# A minibinder against a bacterial ferritin/DPS domain

The binder covers a mostly helical patch on a bacterial ferritin/DPS domain-containing protein, where glutamates and aspartates surround exposed nonpolar side chains. The binder has 63 residues and meets this surface with two helices and an N-terminal loop. All structures and outcomes here are predictions from a model, and real binding may differ.

Target: MEKMITQLNEFLSDLEMFNIKLQNYHWNVVGKGFFTTHEKLEEYYNEIREQIDEIAEHILILGYQPVGTMKEFIENSSIQEAGNEKIKTLNIVEELIHDLQILKQKSIQIKQEAENKCNYETSALMDDYLMNYSKKIWMLNETLK

Starting binder: SLSRIPASFPRPERRFARYLMAYLRLRREGEAGSPQAQLARYEMDRALRNGEAEAVLALIRAQ

Structure prediction before any mutation:
Amino acid sequence: MEKMITQLNEFLSDLEMFNIKLQNYHWNVVGKGFFTTHEKLEEYYNEIREQIDEIAEHILILGYQPVGTMKEFIENSSIQEAGNEKIKTLNIVEELIHDLQILKQKSIQIKQEAENKCNYETSALMDDYLMNYSKKIWMLNETLK
Amino acid sequence: SLSRIPASFPRPERRFARYLMAYLRLRREGEAGSPQAQLARYEMDRALRNGEAEAVLALIRAQ
């Protein structure tokens, strides 16, 4: 159980860092495809915000305390922050694919631990996120073509 | 037993199913009175009031 809770708190931290990164990109995107990318970035960070709330509440329902400070988010996360600078659409797309692959890998690891513990509610939650990330990765890859 | 949720169910229904799974696990473990069980029950009741549980409940009744 402690391993799965540690994984969930690391994942929560990744989601918080990714959410801020998406907002930064939403403000700083330039170049071809600006309107579509600007709108999709907002759609994405709203979806990630929902996942943040779901993970934190899920940790509480498991009987544990979710992390909730900026220091913890920075210390726990594998997601690298954006810079305070304009960034072209295709560079954003490449960064998002990389970060979504991190989130997807961590979702798979949590699902495996949840299955080992017969914690089916956690496994089902990870299934929802895996579907979300796989769809986003597919759509972003099509943009690079 | 509710160990898998059909992907075809709407997202709010899948969320209700997860709260139900958590509550049933806690009850089985003798923790129905715990704060986490109360939280799971609160979220289940909210989903019921919002009509977000009908597909899951129909699935359970068919079993």

On the binder's first helix, R11 and R15 form salt bridges with target E54, R14 and R18 with D128, and R25 with E121. On its second helix, Q36 and L39 rest against target I61, while E43 lies beside target E57. Each trial edits the incumbent, the best design so far. Edited positions always belong to the binder.

## Trial 1: R25G+E43Q

Following R25G+E43Q, the target is predicted to be bound less well than by the incumbent.

Glycine gives up the salt bridge from R25 to target E121 and tends to loosen a helix. Glutamine removes a negative charge beside target E57, which ought to help, so R25G is the likelier culprit. The variant has no reliable modelled placement, however, and its new contacts are unknown. The incumbent stays.

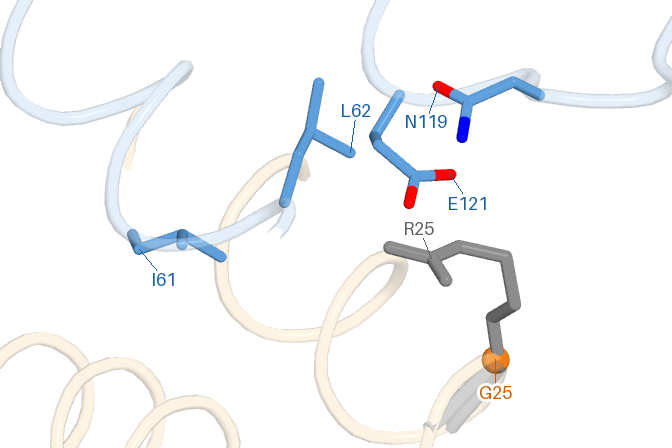
R25G near target I61, L62 and E121, with the old side chain gray, the new one orange and target residues blue. These views use one predicted model apiece and draw its polar contacts as dashes; the text follows the consensus of the predictions, so the two can differ.

## Trial 2: R11Y+R15Q+R18K+E43M

Consider R11Y+R15Q+R18K+E43M. Relative to the incumbent, predicted affinity falls sharply.

R11 and R15 both pair with target E54, and neither replacement is charged. Lysine keeps the charge at 18 but may fit differently against target E121, A124 and L125. Methionine removes the acid beside target E57. Stripping E54 of its partners is a plausible cause, though the model cannot place this variant with confidence. The edits are dropped.

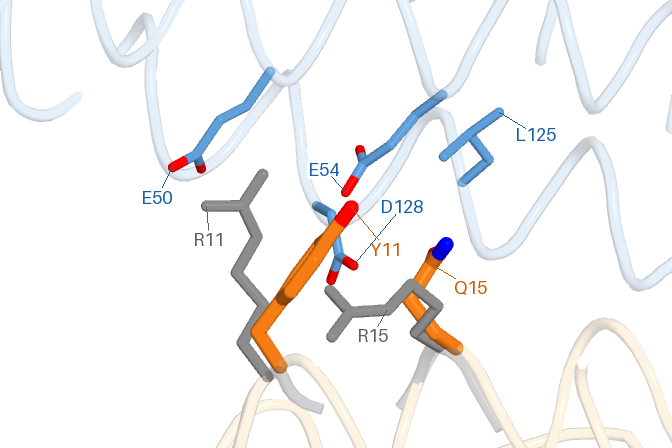
R11Y+R15Q, laid onto the incumbent's pose, near target E54, L125 and D128.

## Trial 3: R18E+R25V+L26E+E43A

The R18E+R25V+L26E+E43A variant is expected to engage the target far less strongly than the incumbent does.

R18E puts an acid where arginine pairs with target D128, and R25V removes the bridge to target E121. L26E adds an acid at a position that grazes target I61, while E43A takes one away near E57. No dependable complex emerges, probably because the binder loses positive charge facing an acidic surface. Nothing is kept.

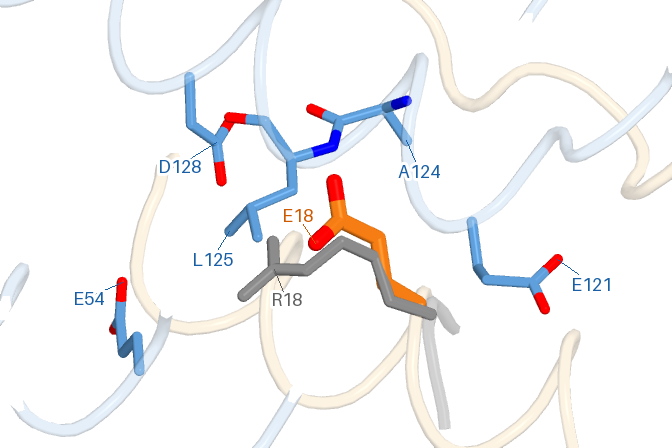
R18E, laid onto the incumbent's pose, near target E121, A124, L125 and D128.

## Trial 4: Q36E+E43D

Under Q36E+E43D, the modelled interface becomes much weaker.

Q36 lies against target I61 and G63, which have no positive charge to compensate a glutamate. Aspartate at 43 shortens the side chain but remains negative, like target E57. The binding geometry is uncertain, so these explanations are inferences from the old contacts. The incumbent stands.

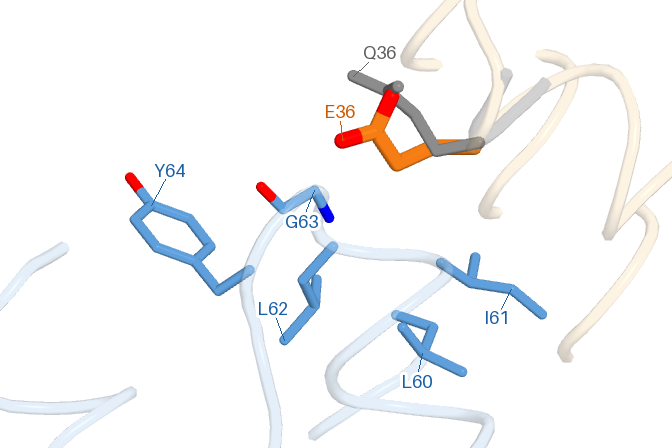
Q36E, laid onto the incumbent's pose, near target L60, I61 and G63.

## Trial 5: Y19H+M21K

With Y19H+M21K, the incumbent is predicted to remain by far the better binder.

Y19 hydrogen-bonds to target E57 and leans on I61, and the shorter histidine may not manage both. M21 lies against target Y120 and E121. Lysine might seem suited to that glutamate, but it brings charge into a contact made by a nonpolar side chain. The variant finds no convincing pose and is set aside.

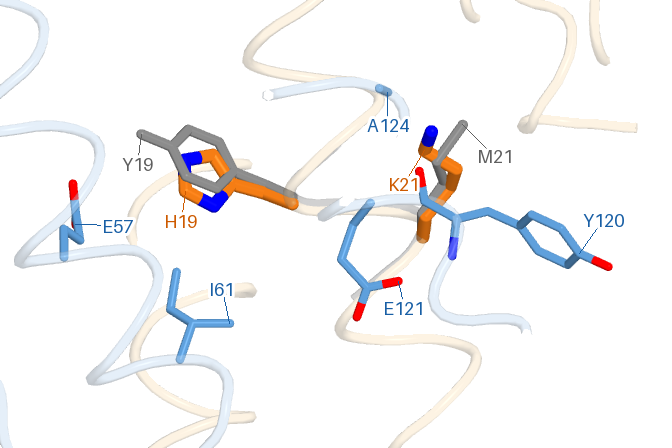
Y19H+M21K, laid onto the incumbent's pose, near target E57, I61, Y120 and E121.

## Trial 6: R14L+R25F

Following R14L+R25F, predicted binding is far worse than the incumbent's.

R14 pairs with target D128 and R25 with target E121. Leucine and phenylalanine can make neither salt bridge, and may shield those acids from water without offering a partner. The model gives no trustworthy arrangement in which to check this. Both arginines stay.

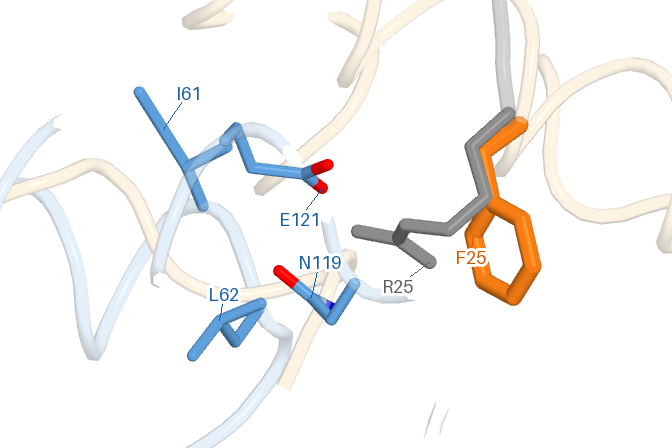
R25F, laid onto the incumbent's pose, near target I61, L62 and E121.

## Trial 7: A22L+A40I

Consider A22L+A40I. Computed affinity drops steeply against the incumbent.

A22 on the first helix touches target E121, and A40 on the second just reaches target I61. Larger side chains can fill gaps, but where alanine already meets the target they can push the chains apart. Such crowding could explain why this variant lacks a well-defined pose. Neither edit is retained.

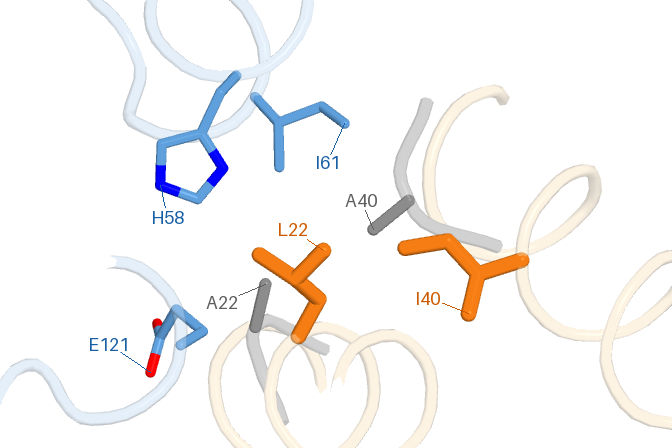
A22L+A40I near target H58, I61 and E121.

## Trial 8: R18I+E43K

The R18I+E43K variant is predicted to engage the target more strongly than the incumbent does.

K43 turns the like-charge approach to target E57 into a salt bridge. I18 keeps the packing against target E121, A124 and L125, the last two being natural partners for a nonpolar side chain. It loses the bridge to target D128, but binder R15 now pairs with D128 as well as E54. Binder Q36 slips off target G63.

The handover to R15 may be why the arginine at 18 can be spared, although the edits cannot be credited separately. This variant becomes the incumbent.

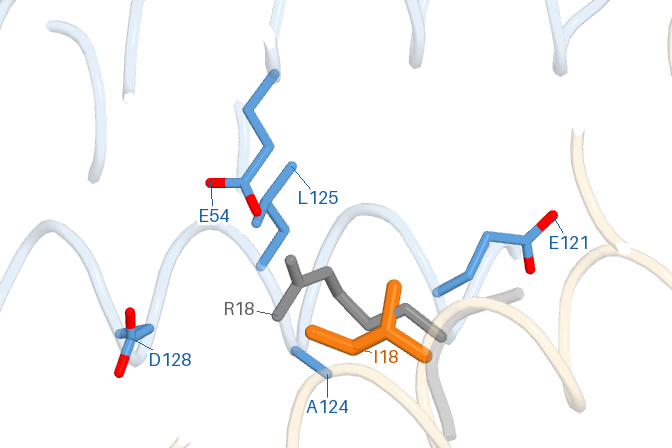
R18I near target E121, A124, L125 and D128.

## Trial 9: R4T+R14W+I18V+Y19I

Under R4T+R14W+I18V+Y19I, the interface is expected to weaken greatly.

Loop residue R4, though close to target K111, now pairs with E115, and R14 pairs with target D128. Both replacements lack the necessary charge. Valine offers less to the pocket around target A124 and L125. Isoleucine at 19 cannot make the tyrosine's hydrogen bond, now directed at target E54. With no secure pose and so many possible losses, blame cannot be assigned. The incumbent stays.

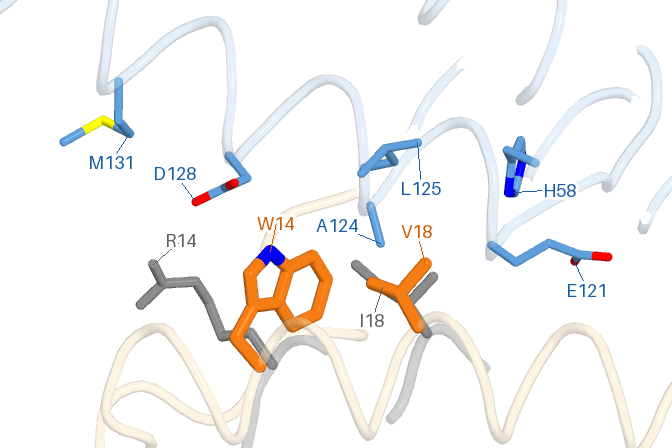
R14W+I18V near target E121, A124, L125 and D128.

## Trial 10: R11I+Q36P

With R11I+Q36P, the incumbent is predicted to be outperformed as a binder.

I11 gives up a salt bridge with target E54 and only brushes D128. Binder R15 still pairs with E54, which may make that loss affordable. P36 keeps contact with target I61 and regains G63. Its compact, nonpolar ring plausibly suits both this surface and a position near the start of a helix.

Binder K43 also settles against target E57, while binder L39 leaves E57 and Y19 loses its hydrogen bond to target E54. Both edits are carried forward.

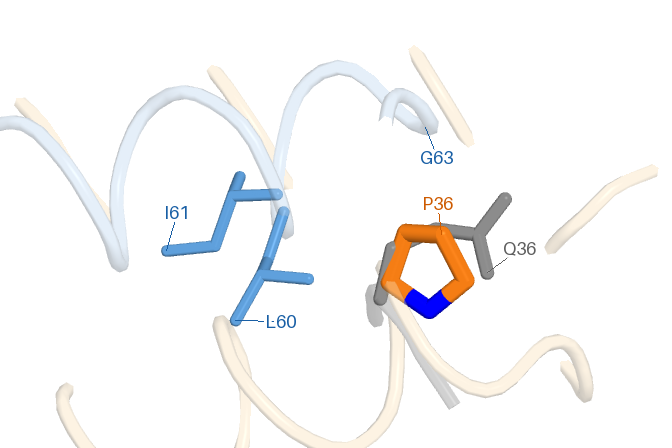
Q36P near target L60, I61 and G63.

## Trial 11: R14Y+K43Y

Following R14Y+K43Y, the target is expected to be bound much less well than by the incumbent.

R14 now hydrogen-bonds to the backbone of target A124 besides pairing with D128. K43 lies along target E57 and I61 and pairs with E57. Tyrosine can donate a hydrogen bond but has no positive charge, which probably matters on both helices. The model cannot settle on a complex, and the edits are discarded.

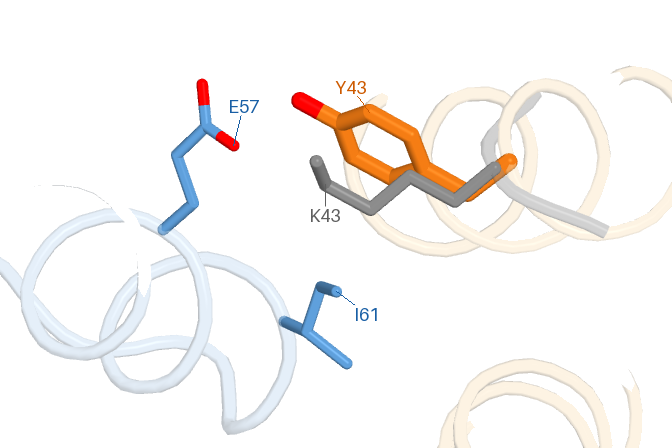
K43Y, laid onto the incumbent's pose, near target E57 and I61.

## Trial 12: R15N+L39I

Consider R15N+L39I. Predicted affinity is far below the incumbent's.

Here the new contacts can be read. R15 bridges target E54 and D128 and touches L125, whereas the short, neutral N15 hardly reaches either acid. I39 preserves the leucine's contacts with target L60 and I61. This points to R15N as the main cause, though it is not tested alone. The incumbent is unchanged.

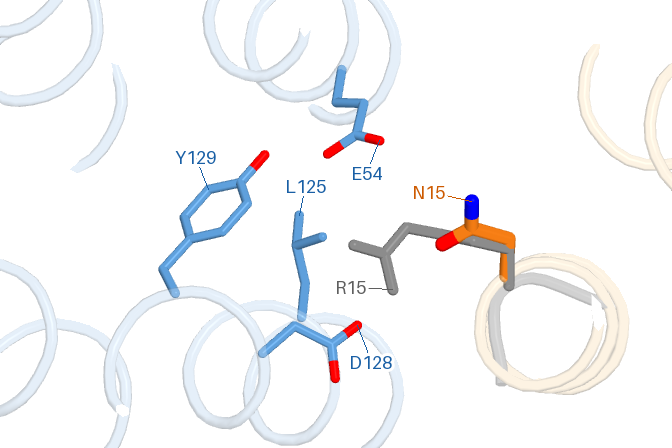
R15N near target E54, L125 and D128.

## Trial 13: I5V+M21L

The I5V+M21L variant is predicted to engage the target about as strongly as the incumbent does.

In the loop, V5 sits against target A124, which I5 by now only skims. L21 keeps target Y120 but loses E121. Binder R4 replaces S3 against Y120, and binder L39 regains target E57. These small exchanges appear to cancel, and neither edit is adopted.

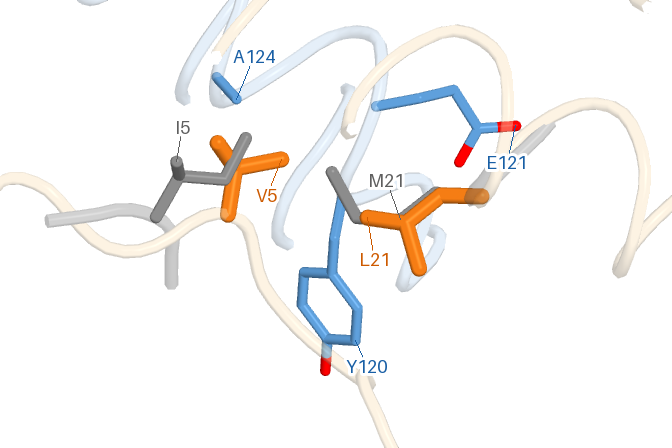
I5V+M21L near target Y120, E121 and A124.

## Trial 14: A7K+A17G+M21L+L24Q

Under A7K+A17G+M21L+L24Q, the modelled interface becomes stronger.

A7 has no lasting target contact, but K7 reaches from the loop to target D127. The charges are complementary, although the contact is packing rather than a salt bridge. L21 touches target Y120 and E121, as methionine does, and binder R4 gains Y120. Positions 17 and 24 have no consistent target contact before or after, so contacts cannot explain any effect they have.

Since M21L brings no net gain alongside I5V, K7 is a reasonable but unproven source of the improvement. All four edits enter the incumbent.

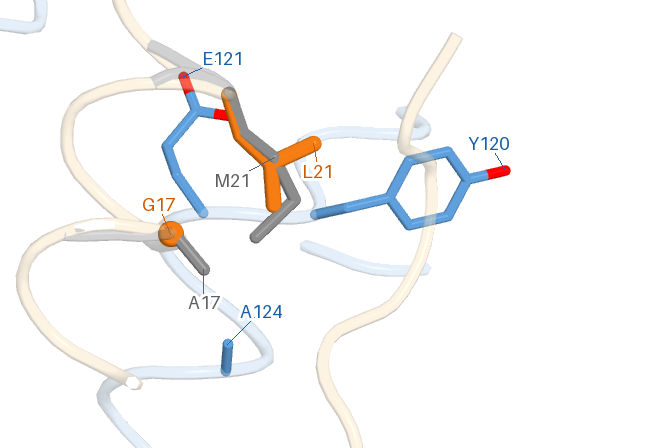
A17G+M21L near target Y120, E121 and A124.

## Trial 15: R15M+I18F

With R15M+I18F, the incumbent is expected to remain much the better binder.

Methionine is long like arginine but cannot form salt bridges with target E54 and D128. Phenylalanine stays nonpolar, yet may be too bulky for the space I18 fills against target E121, A124 and L125. The variant's position on the target is unresolved, and both edits are dropped.

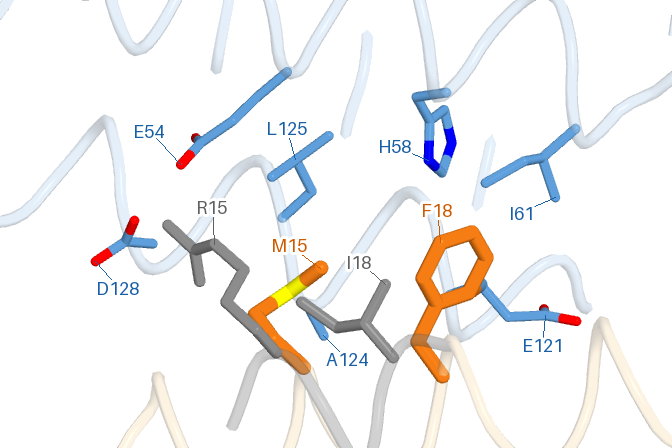
R15M+I18F near target E54, E121, A124, L125 and D128.

## Trial 16: S3Q+A22S

Following S3Q+A22S, the target is predicted to be bound better than by the incumbent.

Q3, like S3, makes only glancing contact with target Y120. S22 rests against target E121 as alanine does, adding a hydroxyl with little bulk. Binder R25 gains a hydrogen bond to the backbone of target I61. Meanwhile, binder R15 stops packing against target D128 while keeping the salt bridge, and binder Y19 leaves I61. The new hydrogen bond may help, but the contacts do not clearly explain the gain. Both edits are kept.

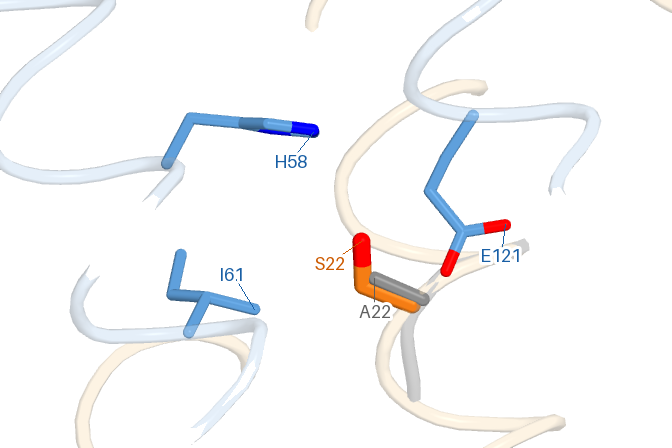
A22S near target H58, I61 and E121.

## The resulting design

The best design comes from trial 16 and carries S3Q+A7K+R11I+A17G+R18I+M21L+A22S+L24Q+Q36P+E43K. It is predicted to bind far better than the starting design, with a confidently modelled interface.

Final binder: SLQRIPKSFPIPERRFGIYLLSYQRLRREGEAGSPPAQLARYKMDRALRNGEAEAVLALIRAQ

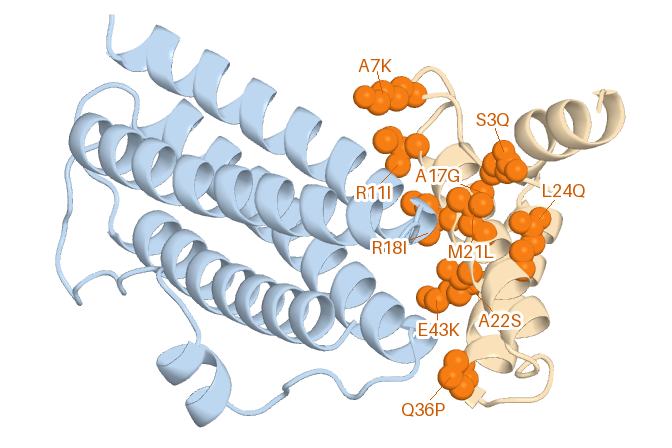
The whole final complex, with the target pale blue, the binder pale orange and side chains that differ from the start as orange spheres.

## What this target wants from a binder

The predictions favor long, positive side chains facing the target's acids: binder R14 at D128, R15 between E54 and D128, R25 at E121 and K43 at E57. Every variant that replaces one of these fares worse, though always with other edits present. From the binder's loop, R4 and K7 extend this coverage to target E115 and D127. Not every arginine is needed, since isoleucine serves at 11 and 18 while R15 holds their former partners.

Between the charges, the predictions favor moderately sized nonpolar residues: binder I18 against target A124 and L125, leucine or methionine at 21 against Y120, and P36 and L39 around I61. Binder positions 22 and 40 appear best kept small. Binder Y19 is worth keeping cautiously, as both replacements occur in poorer variants even though it has no steady contact in the final model.

The predictions argue against acids at binder positions 18, 36 and 43, lysine at 21, extra bulk at 22 and 40, an aromatic ring at 18, and neutral replacements for the charged anchors.